The starting design was a nanobody modelled against the ethanolamine utilization protein EutQ, or possibly one domain of it. It sat with CDR2 against the target's strands and CDR3 spread over the neighboring loops and a helix.

Target sequence: MTGVTVTKPSYSAAEDRDFGPAKIEHRTAGTALSKLGTYFMVFQEDFYSDPWQLQYEESIFVIKGQLRIREGDKVTVGDPGDLVVLPKGVIVEYGGDIGTEVVLSITPVNWRDEI

Starting nanobody: EVQLVESGGGLVQPGGSLRLSCAASGSITGVLSTAWYRQAPGKGRELVAGIYIGDVLLYADSVKGRFTISRDNAKNTLYLQMNSLRPEDTAVYYCAFQLLSKTSLMGKLYWGQGTLVTVSS

Predicted complex (target, then binder):
Amino acid sequence: MTGVTVTKPSYSAAEDRDFGPAKIEHRTAGTALSKLGTYFMVFQEDFYSDPWQLQYEESIFVIKGQLRIREGDKVTVGDPGDLVVLPKGVIVEYGGDIGTEVVLSITPVNWRDEI
Amino acid sequence: EVQLVESGGGLVQPGGSLRLSCAASGSITGVLSTAWYRQAPGKGRELVAGIYIGDVLLYADSVKGRFTISRDNAKNTLYLQMNSLRPEDTAVYYCAFQLLSKTSLMGKLYWGQGTLVTVSS
């Protein structure tokens, strides 16, 4: 492991998702970070993901487009420059305009080891 | 691998009841959530009811008070008790288990083939 490092966009997401409308890239994979995970997402379809119960805390910074997070009947909107925060345990569906780009960070990234 | 088999669908009159079952077999480890979805002709698939970590239950507003989701962990079986059925409940009902995945951020969803429920007078 080394100190400060840079990861570059590859845009060849290794793990495309059954997450519905978006492609996601784990931009901190293979780095020295053990708890913080950072992902980039690009929305490619105009529908909501299936419901997902968060096993971690999450923040989402909106780079461009419009992010929409749905909780039942409630929709929280994120515009460019906004930070949307999701506490552990919430059940949400992810949506956004086609072309919406966000950076998403979670902790702990090793949540599978703790459940 | 995981296999899900739904049963209990059929034709029923308005006001009637049905109980759906979803038997899961195979490598059932790391269950994150279990849920029933439905898809009416010409419409998208929608969540009907789900059981999440911490026994948190979620119901679609259209079925609250009429449908009850439950689970028998010993049999790896998910149930949906549907009472006071209405014509608008007509749909193919799908069972879904969401399991831990080493390769997916959000776990992996497994789906059954569906069971048809028709509510018609």

Residues are numbered sequentially along each chain, not by an antibody scheme. All structures and effects on binding came from computation, and none was measured.

The binder's L32, Q98 and M106 gathered around the target's W52, while binder Y52 lay on target Q53 and I91. In CDR3, L100 rested on the target's W111, R112 and I115, and the backbones of binder S101, S104 and L105 hydrogen-bonded to R112. Framework D61 sat near a like charge, the target's D73.

The first candidate, L100->G, removed the CDR3 side chain that packed against target W111, R112 and I115. Predicted affinity fell. Glycine only grazed I115, and although binder L32 reached target W111 and binder V56 reached target I91, these gains apparently did not make up for the leucine's hydrophobic cover. L100 stayed.

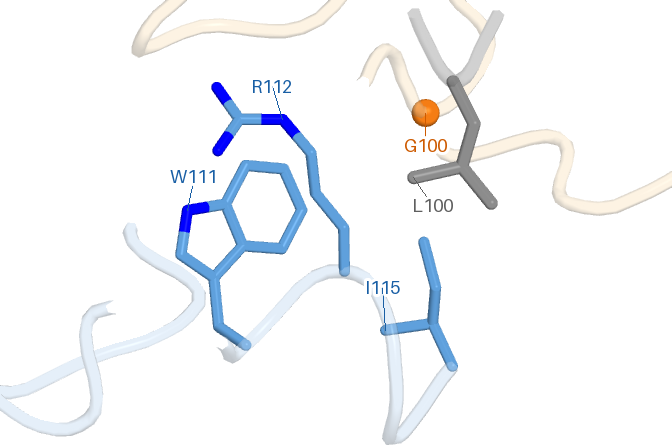
L100->G beside target W111, R112 and I115, with the old side chain in gray, the new residue in orange and target residues in blue. Here and below, any dashes link polar atoms that lie close in one sampled model; the text counts only contacts that most of the models share.

I53->R changed a CDR2 residue that packed on target Q53 and hydrogen-bonded to it through the backbone. Computed binding went up. Arginine kept the backbone bond, added a hydrogen bond to target Q55 and lay against target I115. Its long stem and polar tip probably suited this mixed surface. The candidate became the best design so far.

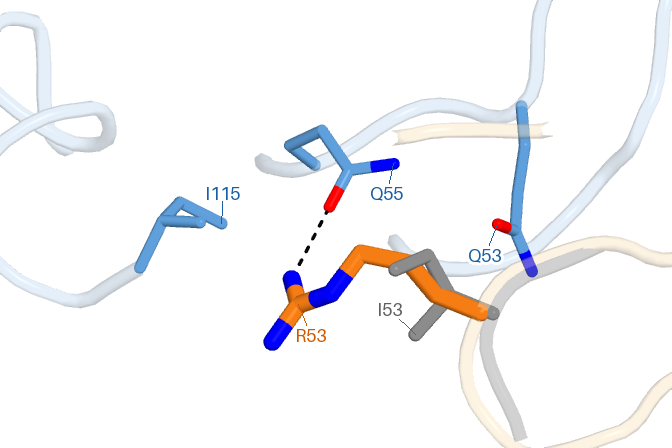
I53->R with target Q53, Q55 and I115.

Y52->I and L109->H came together, replacing a CDR2 ring on target Q53 and I91 and a CDR3 leucine against target D50. The pair was strongly disfavored by the calculation and was dropped. No reliable binding arrangement emerged, so there were no new contacts to read. Losing the flat ring was a possible cause, but the two substitutions could not be separated.

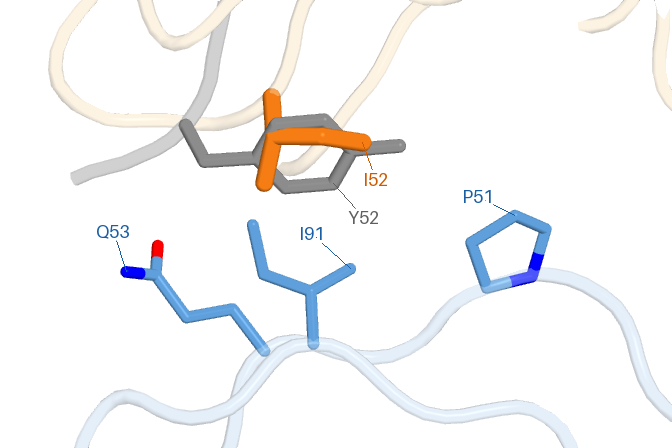
Y52->I with target P51, Q53 and I91.

R53->L put a hydrophobic side chain where arginine had bonded to target Q53 and Q55 and touched I115. Predicted affinity dropped, and arginine was retained. Only the backbone bond to Q53 survived, presumably because leucine is shorter and has no polar tip.

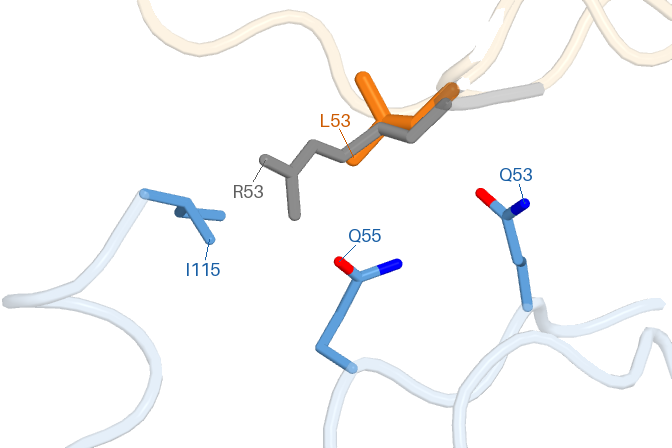
R53->L with target Q53, Q55 and I115.

Y52->F took the hydroxyl off the binder ring lying on target Q53 and I91. The calculation favored it. Phenylalanine kept both contacts and added target P51, which framework L47 now touched as well. A wholly nonpolar ring may have settled more easily against the proline and isoleucine. F52 joined R53 in the best design so far.

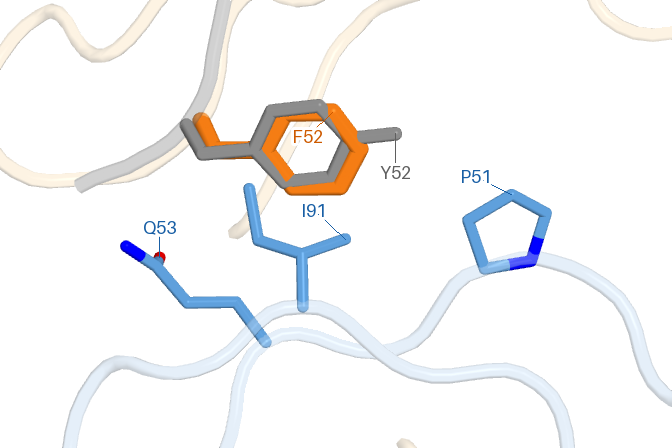
Y52->F with target P51, Q53 and I91.

T34->M lengthened a CDR1 residue that had no consistent contact with the target. It was predicted to be harmless but brought no gain, and was not kept. Methionine did not engage the target either, which likely explained the indifference.

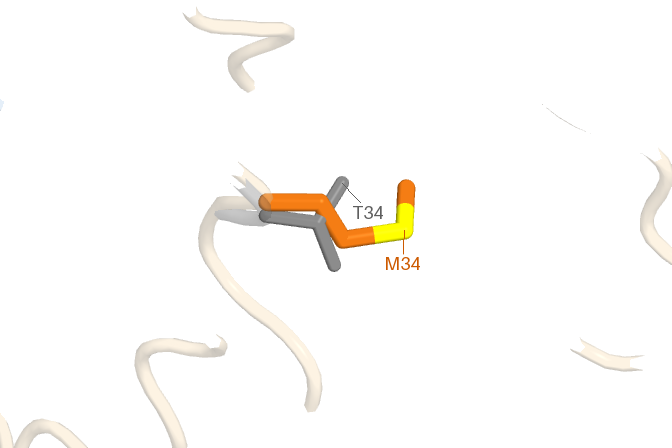
T34->M, with no target residue near enough to be drawn.

The next candidate combined L100->V, at the leucine on target W111, R112 and I115, with G107->R, at a CDR3 glycine that brushed target W52. Computed binding went down sharply, and the model could not place the nanobody with confidence. Valine may have covered too little, or arginine may have crowded the loop, but neither was tested alone. Both were discarded.

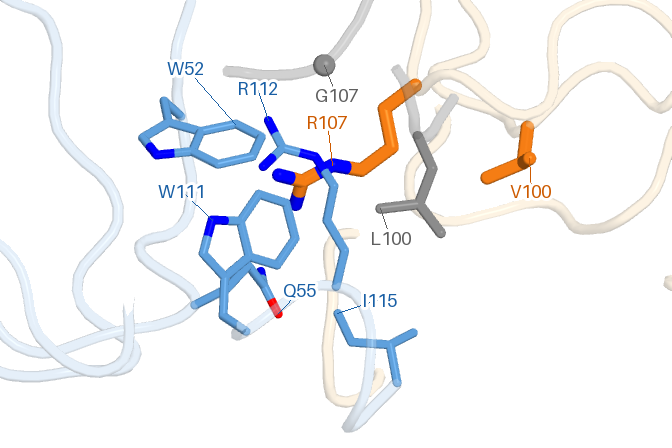
L100->V and G107->R, overlaid on the earlier design's pose, with target W52, Q55, W111, R112 and I115.

R53->N offered a short polar side chain in place of the arginine that spanned target Q53, Q55 and I115. It was predicted to be very harmful and was set aside. Asparagine held only the backbone bond to Q53, and binder M106 lost its packing on target Y94. Polarity without reach seemed insufficient, though the contacts did not fully explain why it fared worse than leucine.

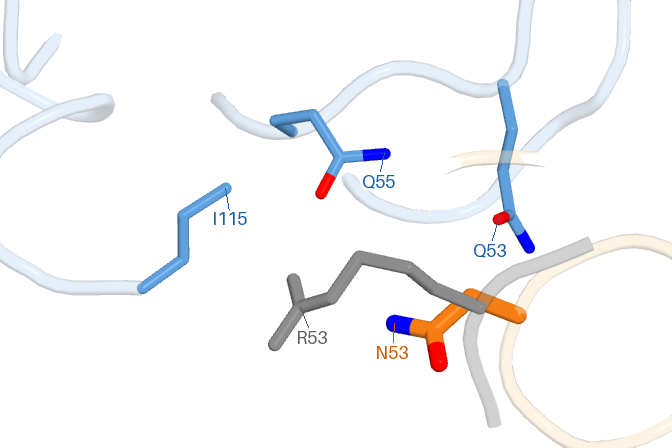
R53->N with target Q53, Q55 and I115.

L32->A trimmed the CDR1 leucine that by now touched both target W52 and W111. Predicted affinity held about level, so leucine remained. Alanine merely skimmed target W52 and Q53, while binder L100 picked up W52, perhaps compensating. Binder L47 left target P51, and binder R53 lost target Q55 and I115. That these losses cost so little was a caution against crediting arginine's advantage entirely to those contacts.

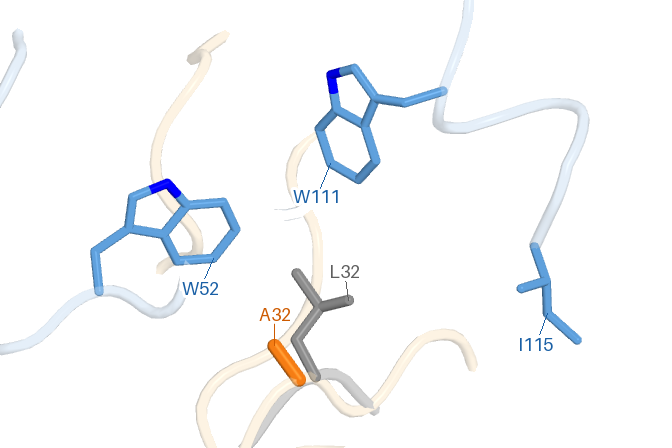
L32->A with target W52, W111 and I115.

F52->L exchanged the binder ring on target P51, Q53 and I91 for a branched aliphatic side chain. Predicted affinity fell steeply, leaving no dependable pose, and F52 stayed. As a lone substitution, it suggested that hydrophobicity was not enough here and that the broad aromatic face mattered.

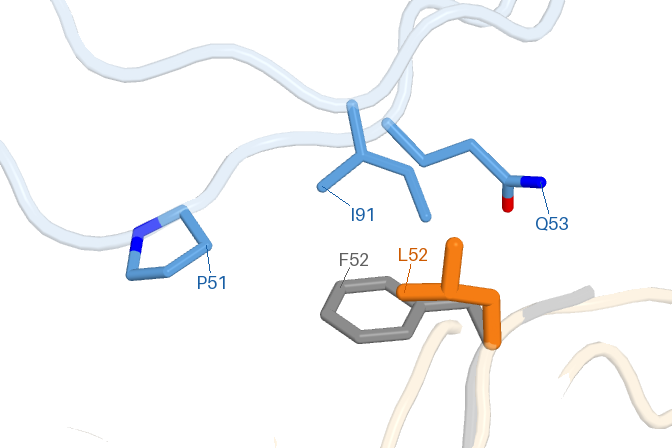
F52->L, overlaid on the earlier design's pose, with target P51, Q53 and I91.

R53->K preserved the positive charge at the binder position contacting target Q53, Q55 and I115. The calculation disfavored it. Lysine, like leucine and asparagine, made only the backbone bond to Q53. Arginine was kept, its advantage probably lying in the reach and shape of its guanidinium group more than in charge alone.

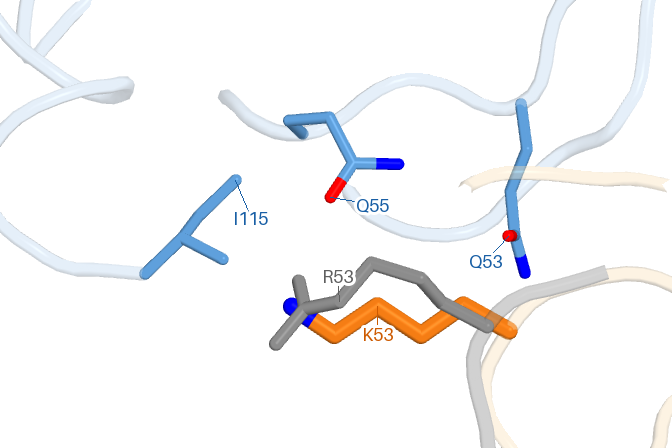
R53->K with target Q53, Q55 and I115.

S101->A and T103->N altered two CDR3 residues, one bonded through its backbone to target R112 and the other lightly touching target R17. Computed binding was essentially unchanged, and neither was adopted. Alanine kept the backbone bond, which needs no serine hydroxyl. Asparagine found no lasting partner, and binder L105 gained packing on target I24. The two original side chains appeared to contribute little.

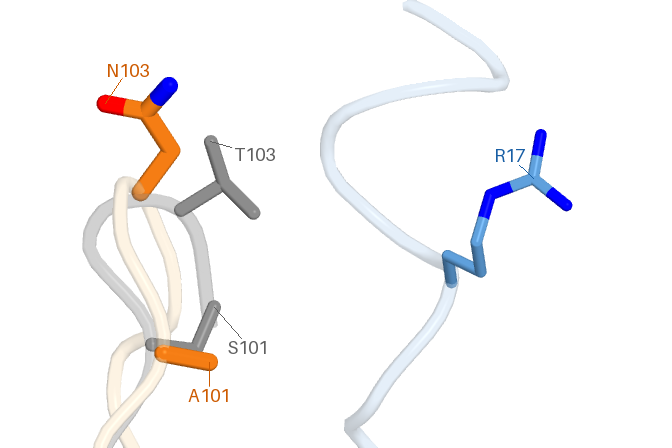
S101->A and T103->N with target R17.

Q98->F placed an aromatic ring at the CDR3 glutamine that packed on target W52. This was predicted to be very harmful. The ring touched target W52, Q53 and Q55, but the nanobody shifted. Binder S33 gained hydrogen bonds to target Q53 and Q55, and binder Y37 gained one to Q53, while binder L32 came off target W52 and binder L47 and F52 came off target P51. The rigid ring seemed to fit only at the expense of established packing, and it was rejected.

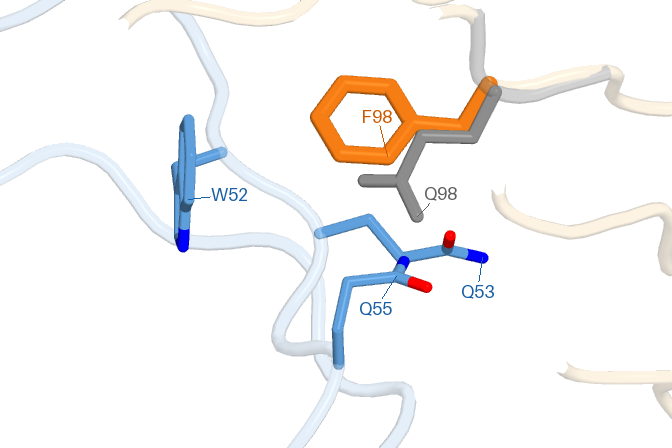
Q98->F with target W52, Q53 and Q55, the old binder overlaid on the new pose.

Q98->R and L109->Q changed the same glutamine on target W52 along with the leucine against target D50. Predicted affinity rose. R98 still packed on W52 and added a hydrogen bond to the backbone of target P51. Q109 hydrogen-bonded to D50 and, through its backbone, to target D18. Flexible hydrogen-bond donors plausibly suited these acidic loops, although the credit could not be divided between them. Both entered the best design so far.

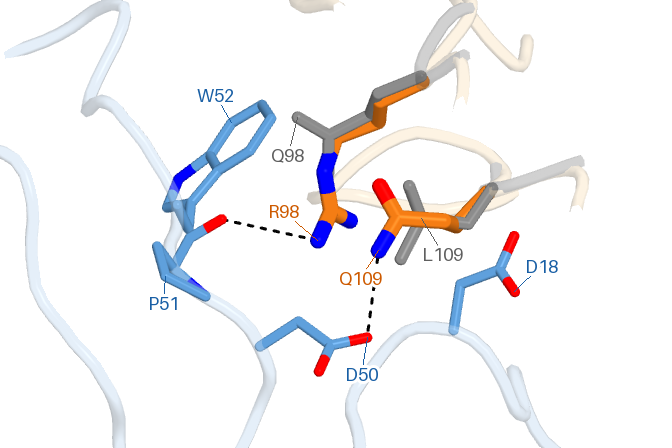
Q98->R and L109->Q with target D18, D50, P51 and W52.

R53->A was paired with L105->F. The arginine had contacted target Q53, Q55 and I115, while the CDR3 leucine packed on target Y39 and Y56 and made a backbone bond to target D16. Computed binding went down a long way. Alanine retained only the backbone bond to Q53. F105 added packing on target F19 and I106, and its backbone bond moved to target R112. Binder L32 also lost target W111, and binder Q109 lost target D18. Earlier results made the missing arginine a likely contributor, leaving the effect of F105 unknown. Neither was kept.

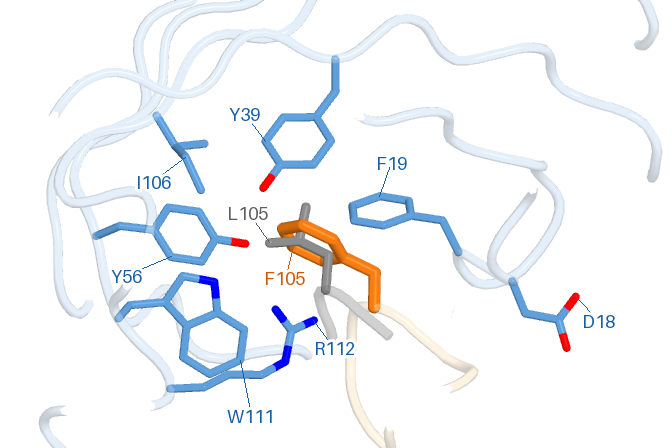
L105->F with target D18, F19, Y39, Y56, I106, W111 and R112.

G54->K added a charged side chain at a CDR2 position with no regular target contact. The calculation neither favored nor disfavored it, and glycine stayed. Lysine found no partner, and the backbone bond from binder Q109 to target D18 disappeared without evident cost.

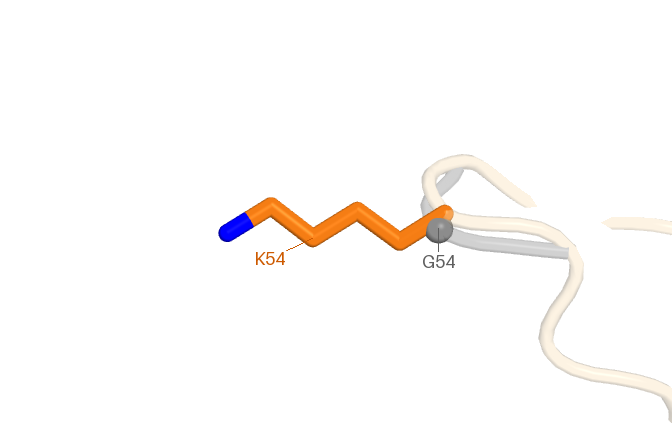
G54->K, with no target residue within drawing range.

K102->W and K108->H replaced two CDR3 lysines, the first grazing target R112 and the second resting on target D18. The pair was predicted to be harmless and was not carried forward. Tryptophan packed on R112, whereas histidine lost steady contact with the target. A gain may have cancelled a loss, or both positions may have mattered little.

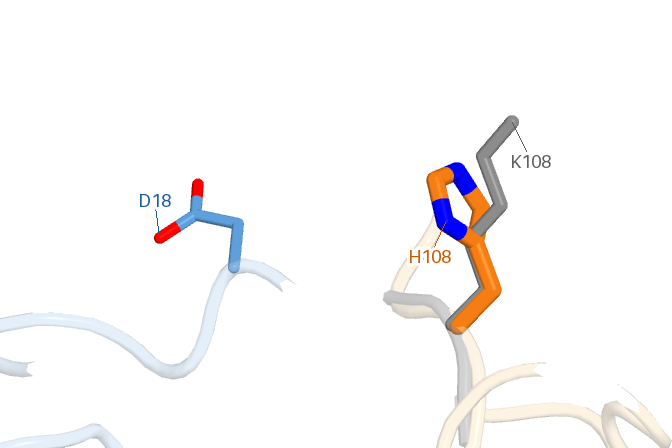
K108->H with target D18.

L58->Y enlarged a CDR2 residue at the fringe of target I91. Predicted affinity declined, so L58 was retained. Tyrosine made no stable contact, binder Y37 lost its packing on target D50, and binder F52 lost target P51. The extra bulk may have disturbed how that face of the nanobody was seated.

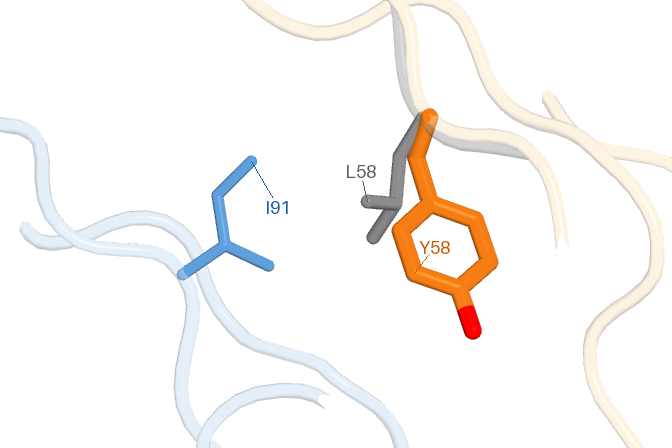
L58->Y with target I91.

The best design overall carried Y52->F, I53->R, Q98->R and L109->Q. Its predicted binding was far better than that of the start, and its interface was modelled with confidence.

Final nanobody: EVQLVESGGGLVQPGGSLRLSCAASGSITGVLSTAWYRQAPGKGRELVAGIFRGDVLLYADSVKGRFTISRDNAKNTLYLQMNSLRPEDTAVYYCAFRLLSKTSLMGKQYWGQGTLVTVSS

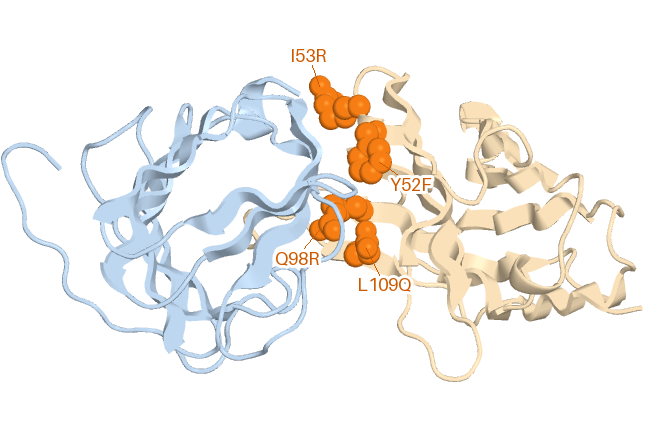
The whole final complex, with the target in pale blue, the binder in pale orange and the side chains that differ from the start as orange spheres.

Against this target, the predictions favored an aromatic ring at binder position 52, phenylalanine over tyrosine, lying on target P51, Q53 and I91. They favored arginine at binder 53, near target Q55 and I115, and leucine's hydrophobic bulk at binder 100, against target W111, R112 and I115. As a pair, R98 and Q109 supplied favored polar contacts around target D50 and P51. Binder L105 and M106 covered the target's aromatic residues and the CDR3 backbone bonded to target R112, though the need for these was not tested in isolation. Binder positions 32, 34, 54, 101, 102, 103 and 108 tolerated the substitutions tried without a predicted gain. The calculations argued against an aliphatic residue at 52, any tested replacement for arginine at 53, glycine at 100, and bulky rings at 58 or 98, which added size but disrupted the modelled packing around target P51.